# An antibody Fv against a FeoA-like domain

## The starting interface

The starting design was an antibody Fv modelled against a helix and a neighbouring strand of its target, a ferrous iron transporter FeoA-like domain-containing protein from Verrucomicrobiota.

Target: MTTQPHQRTHGHGAPQRMKLTELPTGASGRVCELSGKVEVCQRLREMGFCESAVVDKISGRHTLLCQLCGVRVALSSVAAQHIVVEPIRGAAGRAA

Starting design: VH: QVQLVQSGAEVKKPGASVKVSCKASGYTSTNFSMNWMRQAPGQGLEWMGWIDDDLDVVTYADKFQGRVTFTLDTSISTAYMELSRLRSDDTAVYYCARGLDDPHPFDLAKWGQGTLVTVSS VL: DVVMTQSPLSLPVTLGQPASISCRSSQSLLDSEGKNVLHWYLQKPGQSPQLLIYLASNRLWGVPDRFSGSGSGTDFTLKISRVEAEDVGVYYCMQRRKPPPTFGQGTKLEIK

Predicted structure:
């Protein structure tokens, strides 16, 4: 019964994942994967991009500005390519 | 061996800005990151945020977002914290801190000596 | 934010006697690898904080073995088996599990 109302996007086995750089400005995503060397991943987690963290993308061109719970993060697009998110539906919650 | 040396005490008026420096020495690692904390007189410790040069990432605690800026000058191994629109309740000792020279860092291991910033009208 | 609560806030101890400081977090500090991301610091009078214990129970190099840390999840303890004069200061626990890092209120240890 729960497979229908709460399926994220397409109901396929592959969730709609994208790099944080690809997340639209004003949208939110949930961190689902960090890519790169173990040391890089650990530092990104400690900067705020831990498992299941909700990231609100406030602005982004060369330097991305993101809001997480309790912290505001500015990062380069190079660093952001290490962060994979699943977009969160909830259009009314999109940041400006 | 490993040292963090901060700039000297400052007295400021409300509405001004302050820039505190933190020079690191004795590290062999090329990764340069720095945390900033503060401690109001007679009070506990409060984390302000973190900057990492290798990842090119800056993280600010929400309380300070919009008023604080962290920068690095890696050529002289120096981190900076600038706090703007100062208020009397910004009077505190400000600390820089980072991990040891260890590939498995736990950050906030080594602290600078502190910089007293007094904001008074 | 994760709230860190220490007890007692003031701890007068007779020289040579044991001391125990409690730290409780509002959320579990266990990470996905089973590590408790909690650290203990001592701030001696007029000095900056210095790390004593990391990941709940590991002593930093150079910290005397009379210091020990224990606990898991939400409840943690720092013990000093025999207090020495150099142990005077304020002890803080700090969590690094979930941003932002947060500190306990501090426990002031004094020789009575």
């Amino acid at each position: 019964m729960t497979t229908q109302p709460h399926q994220r996007t397409h109901g396929h086995g592959a969730p709609q994942r994208m790099k944080l750089t690809e997340l639209p400005t004003g949208a939110s995503g949930r961190v689902c994967e960090l890519s790169g060397k173990v040391e890089v991943c650990q530092r990104l987690r400690e900067m705020g991009f831990c498992e299941s963290a909700v990231v609100d993308k406030i602005s982004g061109r060369h330097t991305l500005l993101c809001q997480l719970c309790g912290v505001r993060v500015a990062l380069s697009s190079v660093a952001a390519q290490h962060i994979v998110v699943e977009p969160i539906r909830g259009a009314a919650g999109r940041a400006a | 061996q490993v040292q963090l040396v901060q700039s000297g005490a400052e007295v400021k008026k409300p509405g001004a800005s302050v820039k505190v420096s933190c020079k690191a020495s004795g590290y062999t690692s090329t990764n340069f990151s720095m945390n900033w904390m503060r401690q109001a007189p007679g009070q506990g410790l409060e984390w302000m945020g973190w900057i990492d040069d290798d990842l090119d990432v800056v993280t600010y605690a929400d309380k300070f977002q919009g008023r604080v800026t962290f920068t690095l000058d890696t050529s002289i191994s120096t981190a900076y914290m600038e706090l703007s629109r100062l208020r009397s309740d910004d009077t505190a000792v400000y600390y820089c801190a980072r991990g040891l020279d260890d590939p498995h860092p736990f950050d906030l291991a080594k602290w600078g000596q502190g910089t007293l910033v007094t904001v008074s009208s | 934010d994760v709230v860190m609560t220490q007890s007692p806030l003031s701890l007068p101890v007779t020289l040579g006697q044991p001391a125990s400081i409690s730290c409780r977090s509002s959320q579990s500090l266990l990470d996905s690898e089973g590590k408790n991301v909690l650290h203990w610091y001592l701030q001696k009078p007029g000095q900056s904080p210095q790390l004593l214990i990391y990941l709940a129970s590991n002593r930093l190099w150079g910290v005397p073995d009379r210091f020990s840390g224990s606990g898991s999840g939400t409840d943690f303890t720092l013990k000093i088996s025999r207090v020495e004069a150099e142990d005077v200061g304020v002890y803080y626990c700090m969590q690094r599990r979930k941003p932002p890092p947060t500190f306990g209120q501090g426990t002031k240890l004094e020789i009575k």

Numbering runs sequentially along each chain. Binder residues are marked heavy or light, and unmarked residues belong to the target.

Heavy Asp56, Val58, Tyr60 and Asp62 made backbone hydrogen bonds with Ser76, Ala74, Arg72 and Gly70 along the strand. On the helix, heavy Asp52 and Asp54 formed salt bridges with Arg43, while heavy Leu55 lay against Val40, Arg43 and Leu44.

All structures and outcomes were computed, so every comparison reflects a prediction and not an experiment. Each mutant was built on, and compared with, the best design so far, called the template.

## Heavy CDR2 and CDR3 along the helix

The first mutant combined heavy Val57Ala with light Asn36Asp. The valine had touched Met47 and Leu75, and the asparagine had no steady contact. The mutant was predicted to bind more tightly and became the template. Alanine kept both contacts, and heavy Leu55 gained Ala79 and a hydrogen bond to Ser76. A smaller side chain may have let the loop settle, though neither edit was tested alone.

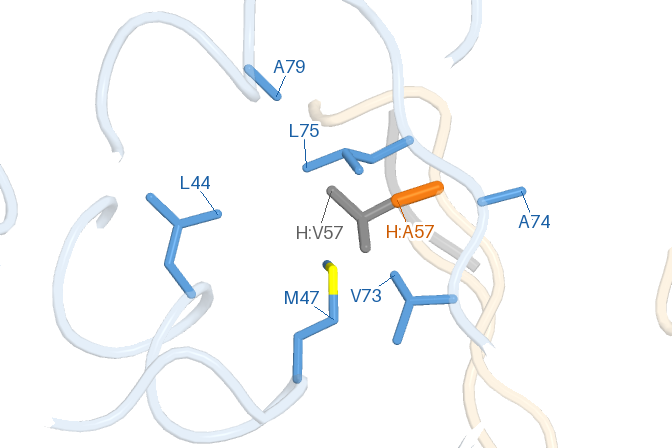
Heavy Val57Ala is shown near Met47 and Leu75, with the old side chain gray, the new one orange and target residues blue. Throughout, dashed lines are the polar contacts of just the one model drawn; the text goes by what most predictions agree on, which may be fewer bonds.

Heavy Leu55Trp and light Arg96Asn replaced a leucine touching Arg43, Met47 and Ala79 and an arginine bonded to the Glu46 backbone. Predicted binding was far weaker, and the pair was dropped. No reliable pose emerged. Crowding by tryptophan or loss of the arginine's bond could have been responsible.

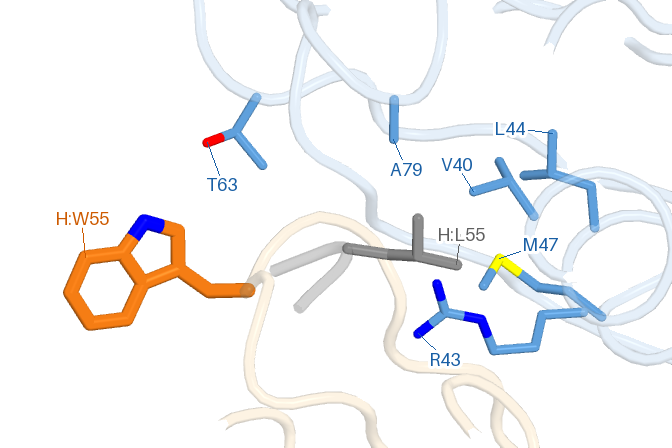
Heavy Leu55Trp is overlaid on the template's pose near Arg43, Leu44 and Met47.

Heavy Pro103Asp changed a CDR3 residue with no steady contact. This mutant was predicted to bind more tightly and was carried forward. The aspartate met Glu39 and Gln42, while heavy Pro105 and Phe106 reached Glu46. Since an acid beside Glu39 offers no charge attraction, removing the rigid proline may have helped by repositioning the loop.

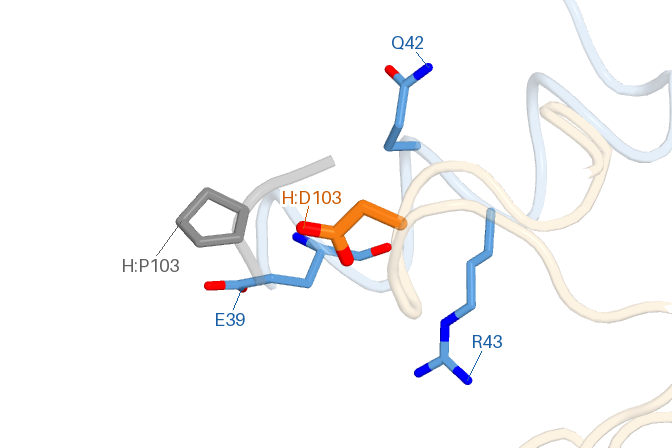
Heavy Pro103Asp is shown near Glu39 and Gln42, with the old binder overlaid on the new pose.

Next came heavy Leu55Met, heavy Asp102Ser and light Leu60Arg. Heavy Leu55 had contacted Ser76 and Ala79, the aspartate had grazed Arg43, and light Leu60 had no steady partner. Modelled binding weakened, so the template stood. Methionine spread across Val40, Arg43, Leu44 and Met47, but heavy Asp103 lost Glu39 and heavy Pro105 lost Arg43. Those CDR3 losses may have outweighed the added packing.

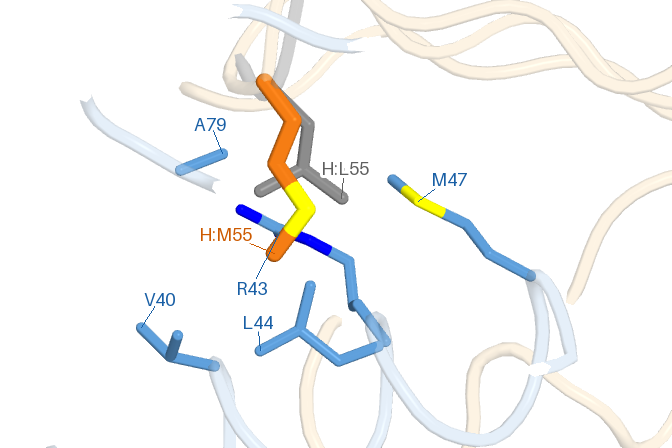
Heavy Leu55Met is shown among Val40, Arg43, Leu44, Met47 and Ala79.

The same leucine beside Ala79 was replaced again, pairing heavy Leu55Met with heavy Phe32Leu at a noncontacting position. Predicted binding was about the same, and neither edit was kept. Methionine again reached the helix, and heavy His104 bonded to Glu46, perhaps offsetting contacts lost by heavy Asp56 and Pro105.

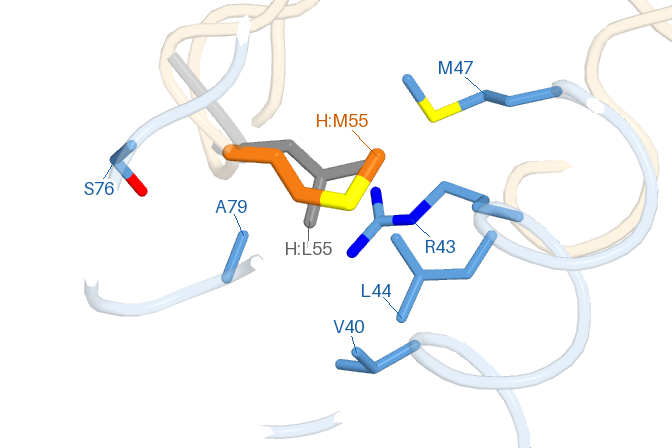
Heavy Leu55Met is drawn with Leu44, Met47, Ser76 and Ala79.

Heavy Thr59Asp, His104Phe and Pro105Leu altered both surfaces. Threonine had rested on Val71 and Val73, histidine on Gln42, and proline on Arg43 and Glu46. The mutant was predicted to bind far more weakly and was discarded. It could not be placed with confidence. Burying a charge against two valines was one plausible cost, inseparable here from the CDR3 edits.

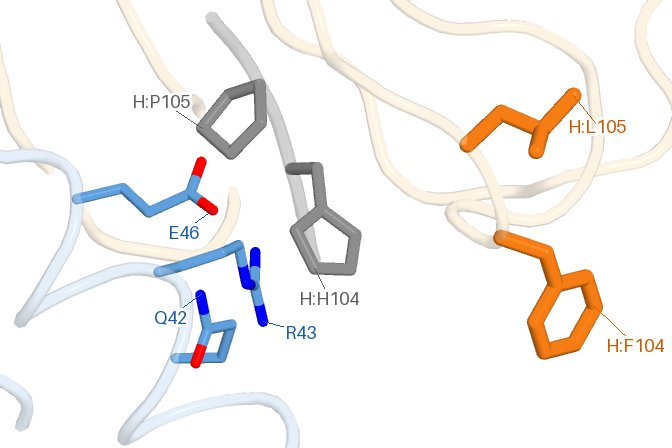
Heavy His104Phe and Pro105Leu are overlaid on the template's pose beside Gln42, Arg43 and Glu46.

Heavy Leu55Ser alone shortened the side chain touching Ala79. Computed binding fell sharply, leaving the template in place. The pose was uncertain, but the result suggested that this largely nonpolar patch needed more hydrophobic bulk than serine supplies.

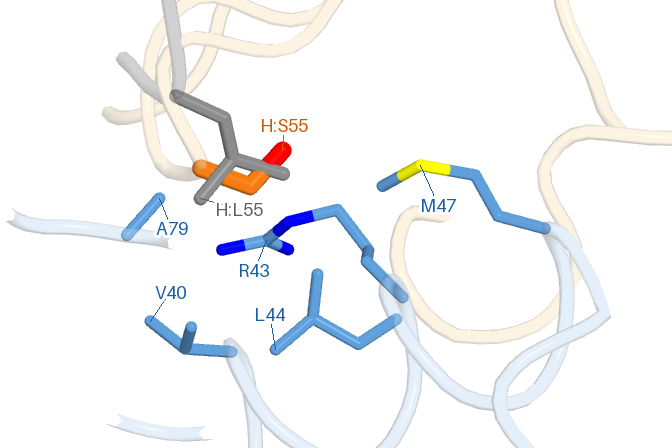
Heavy Leu55Ser is shown near Val40, Leu44, Met47 and Ala79.

## The rim and the helix face

Heavy Asp102Ser was then tested alone, at the residue grazing Arg43. Predicted binding hardly moved, and the edit was not retained. Serine brushed Arg43 just as lightly, suggesting that the charge contributed little.

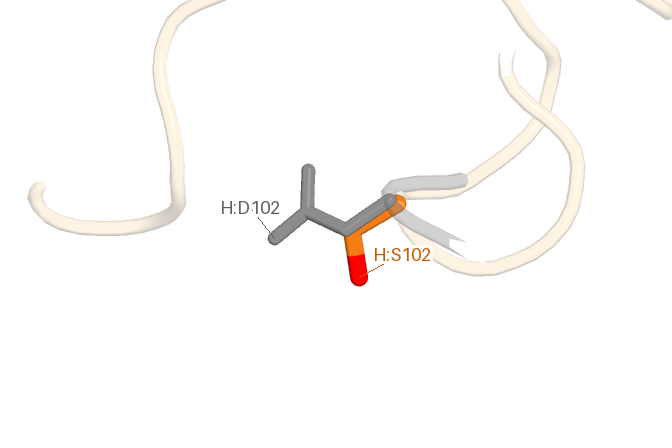
Heavy Asp102Ser is shown with no target residue close enough to draw.

Heavy Ser33Asn changed a CDR1 residue without a steady partner. The mutant was predicted to bind about as tightly as the template, which stayed. Asparagine found no partner either, probably explaining the indifference.

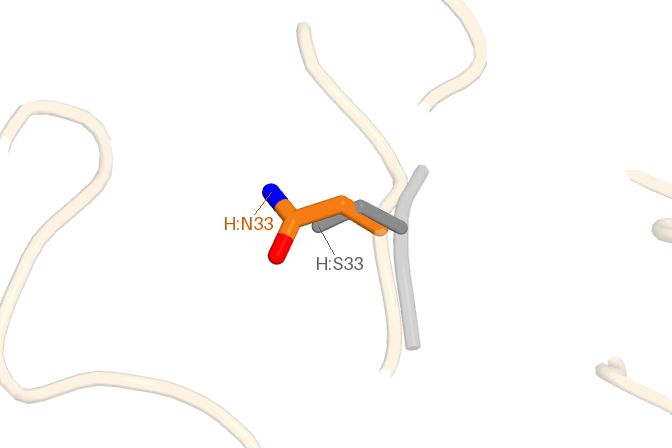
Heavy Ser33Asn appears with no target residue in drawing range.

Heavy Ser33Asn and Leu55Met were next combined with light Pro101Leu. Of the old residues, only the leucine had steady contacts, at Ser76 and Ala79. Tighter binding was predicted, and all three edits entered the template. Methionine added Arg43, Leu44 and Met47, heavy His104 bonded to Glu46, and light Pro99 reached Met47. Both heavy edits had appeared in neutral mutants, so light Leu101, itself out of contact, may have acted indirectly, or the combination mattered.

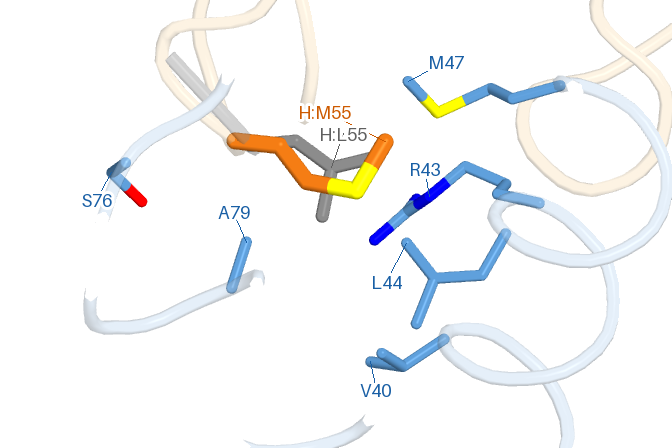
Heavy Leu55Met is shown beside Arg43, Leu44, Met47 and Ala79.

Heavy Asp54Thr, heavy Asp56Ser and light Arg96Leu replaced, respectively, a salt-bridge partner of Arg43, a residue skimming the strand and a salt-bridge partner of Glu46. Predicted binding was much weaker, and the set was rejected. Serine made a backbone bond with Ser76, but threonine and leucine held no steady contacts. Losing both salt bridges was the likeliest cause.

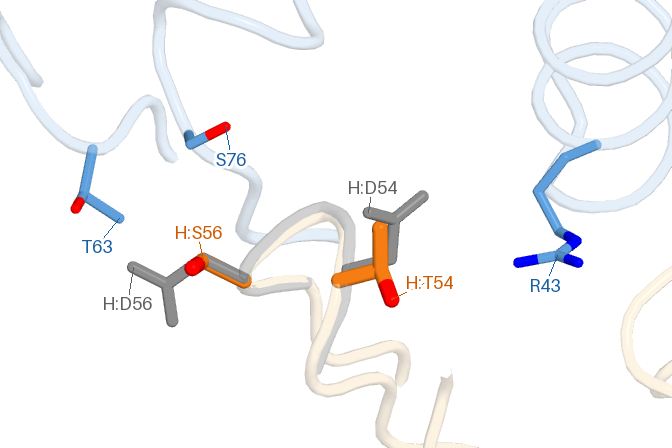
Heavy Asp56Ser and Asp54Thr are drawn with Arg43, Thr63 and Ser76.

Heavy Trp50Met, Asp103Lys and His104Ser followed. Tryptophan had touched Met47, aspartate Glu39, and histidine Gln42 and Glu46. The mutant was predicted to bind more tightly and took over as template. Serine preserved the hydrogen bond to Glu46 and heavy Asp56 regained its bond to Ser76, although neither the new methionine nor the lysine made steady contact. Relief of repulsion near Glu39 may have contributed, but no edit was isolated.

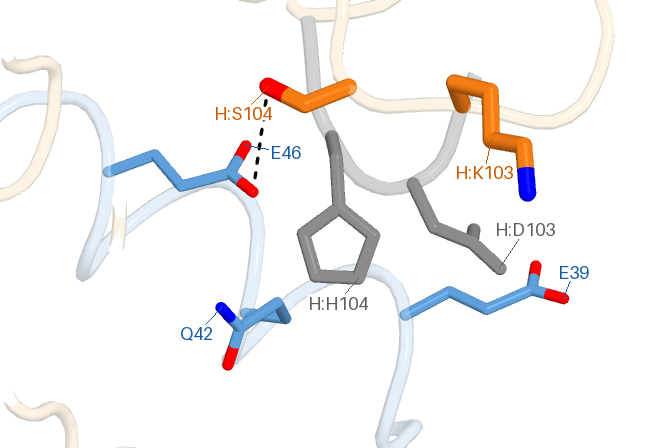
Heavy His104Ser and Asp103Lys are shown near Glu39, Gln42 and Glu46.

## The strand and its surroundings

Heavy Asn31Gln, Val58Tyr and Thr59Met changed residues that had, respectively, grazed Arg43, bonded to the Ala74 backbone and covered Val71 and Val73. Modelled binding was essentially unchanged, as was the template. The old contacts persisted, with tyrosine adding packing on Ala74 and methionine on Met47. Backbone pairing and uncharged cover for the valines apparently sufficed.

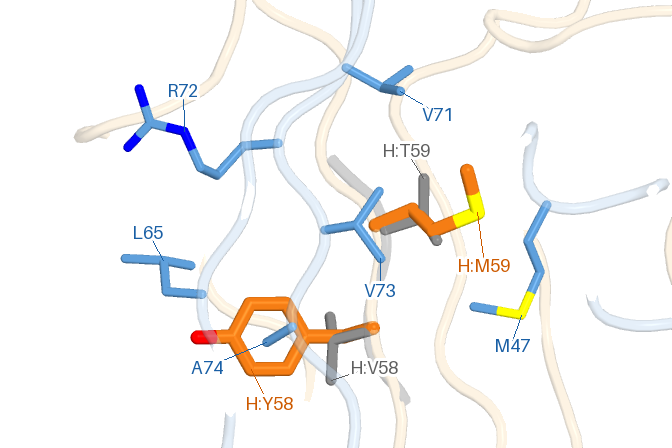
Heavy Thr59Met and Val58Tyr are drawn with Met47, Val71, Val73 and Ala74.

Light Pro100Tyr replaced a proline resting on Gly70 and Val71. This mutant was predicted to bind far more weakly and was set aside. Tyrosine touched the same residues, but heavy Ser104 lost its bond to Glu46 and heavy Phe106 left Met47. The larger ring, or the loss of proline's rigidity, may have disturbed heavy CDR3.

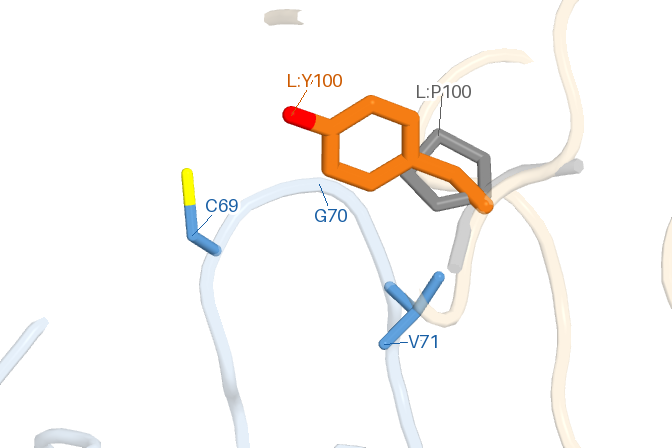
Light Pro100Tyr is shown beside Cys69, Gly70 and Val71.

Heavy Met55Leu and Ser104Arg edited the methionine on Arg43 and Leu44 and the serine bonded to Glu46. Weaker binding was predicted, and the template was retained. Leucine kept both contacts and added Ala79, whereas arginine found no steady partner. The lost Glu46 bond seemed the likelier cost, though the edits were not separated.

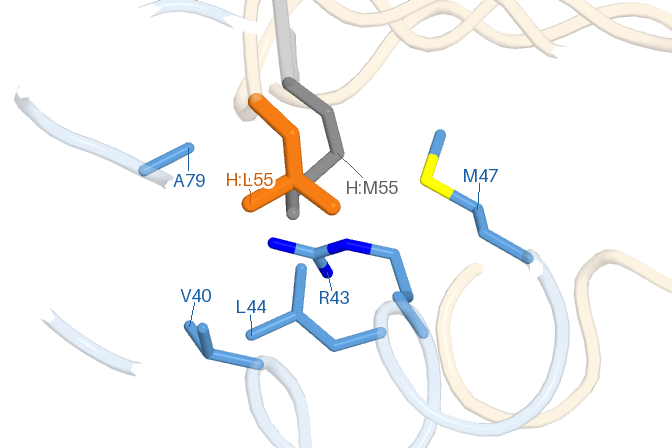
Heavy Met55Leu is drawn with Arg43, Leu44 and Ala79.

## The whole interface

The best design carried heavy Ser33Asn, Trp50Met, Leu55Met, Val57Ala, Pro103Lys and His104Ser, with light Asn36Asp and Pro101Leu. It was predicted to bind far more tightly than the starting design, through a confidently modelled interface.

Final design: VH: QVQLVQSGAEVKKPGASVKVSCKASGYTSTNFNMNWMRQAPGQGLEWMGMIDDDMDAVTYADKFQGRVTFTLDTSISTAYMELSRLRSDDTAVYYCARGLDDKSPFDLAKWGQGTLVTVSS VL: DVVMTQSPLSLPVTLGQPASISCRSSQSLLDSEGKDVLHWYLQKPGQSPQLLIYLASNRLWGVPDRFSGSGSGTDFTLKISRVEAEDVGVYYCMQRRKPPLTFGQGTKLEIK

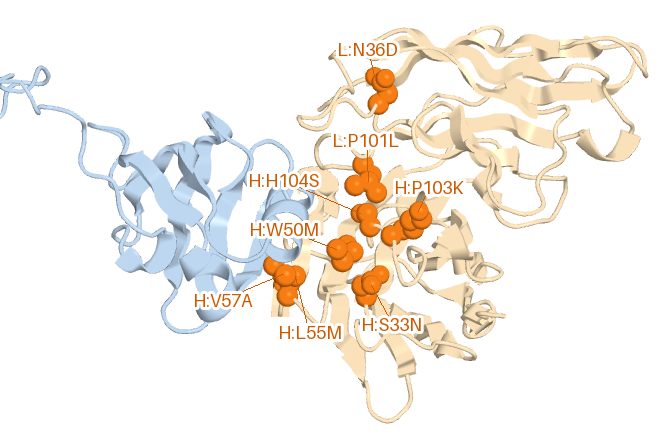
The final complex is shown with the target pale blue, the binder pale orange and side chains differing from the start as orange spheres.

Along the strand, the predictions favored backbone pairing through heavy positions 56, 58, 60 and 62, with a small side chain at heavy 57 and an uncharged one at heavy 59. On the helix, they favored methionine or leucine at heavy 55, acids at heavy 52 and 54 for Arg43, and light Arg96 plus a compact hydrogen-bonding residue at heavy 104 for Glu46. Single edits argued against serine at heavy 55, proline at heavy 103 and tyrosine in place of light Pro100. Combined edits warned, less specifically, against tryptophan at heavy 55, an acid at heavy 59 and removing salt bridges to the helix.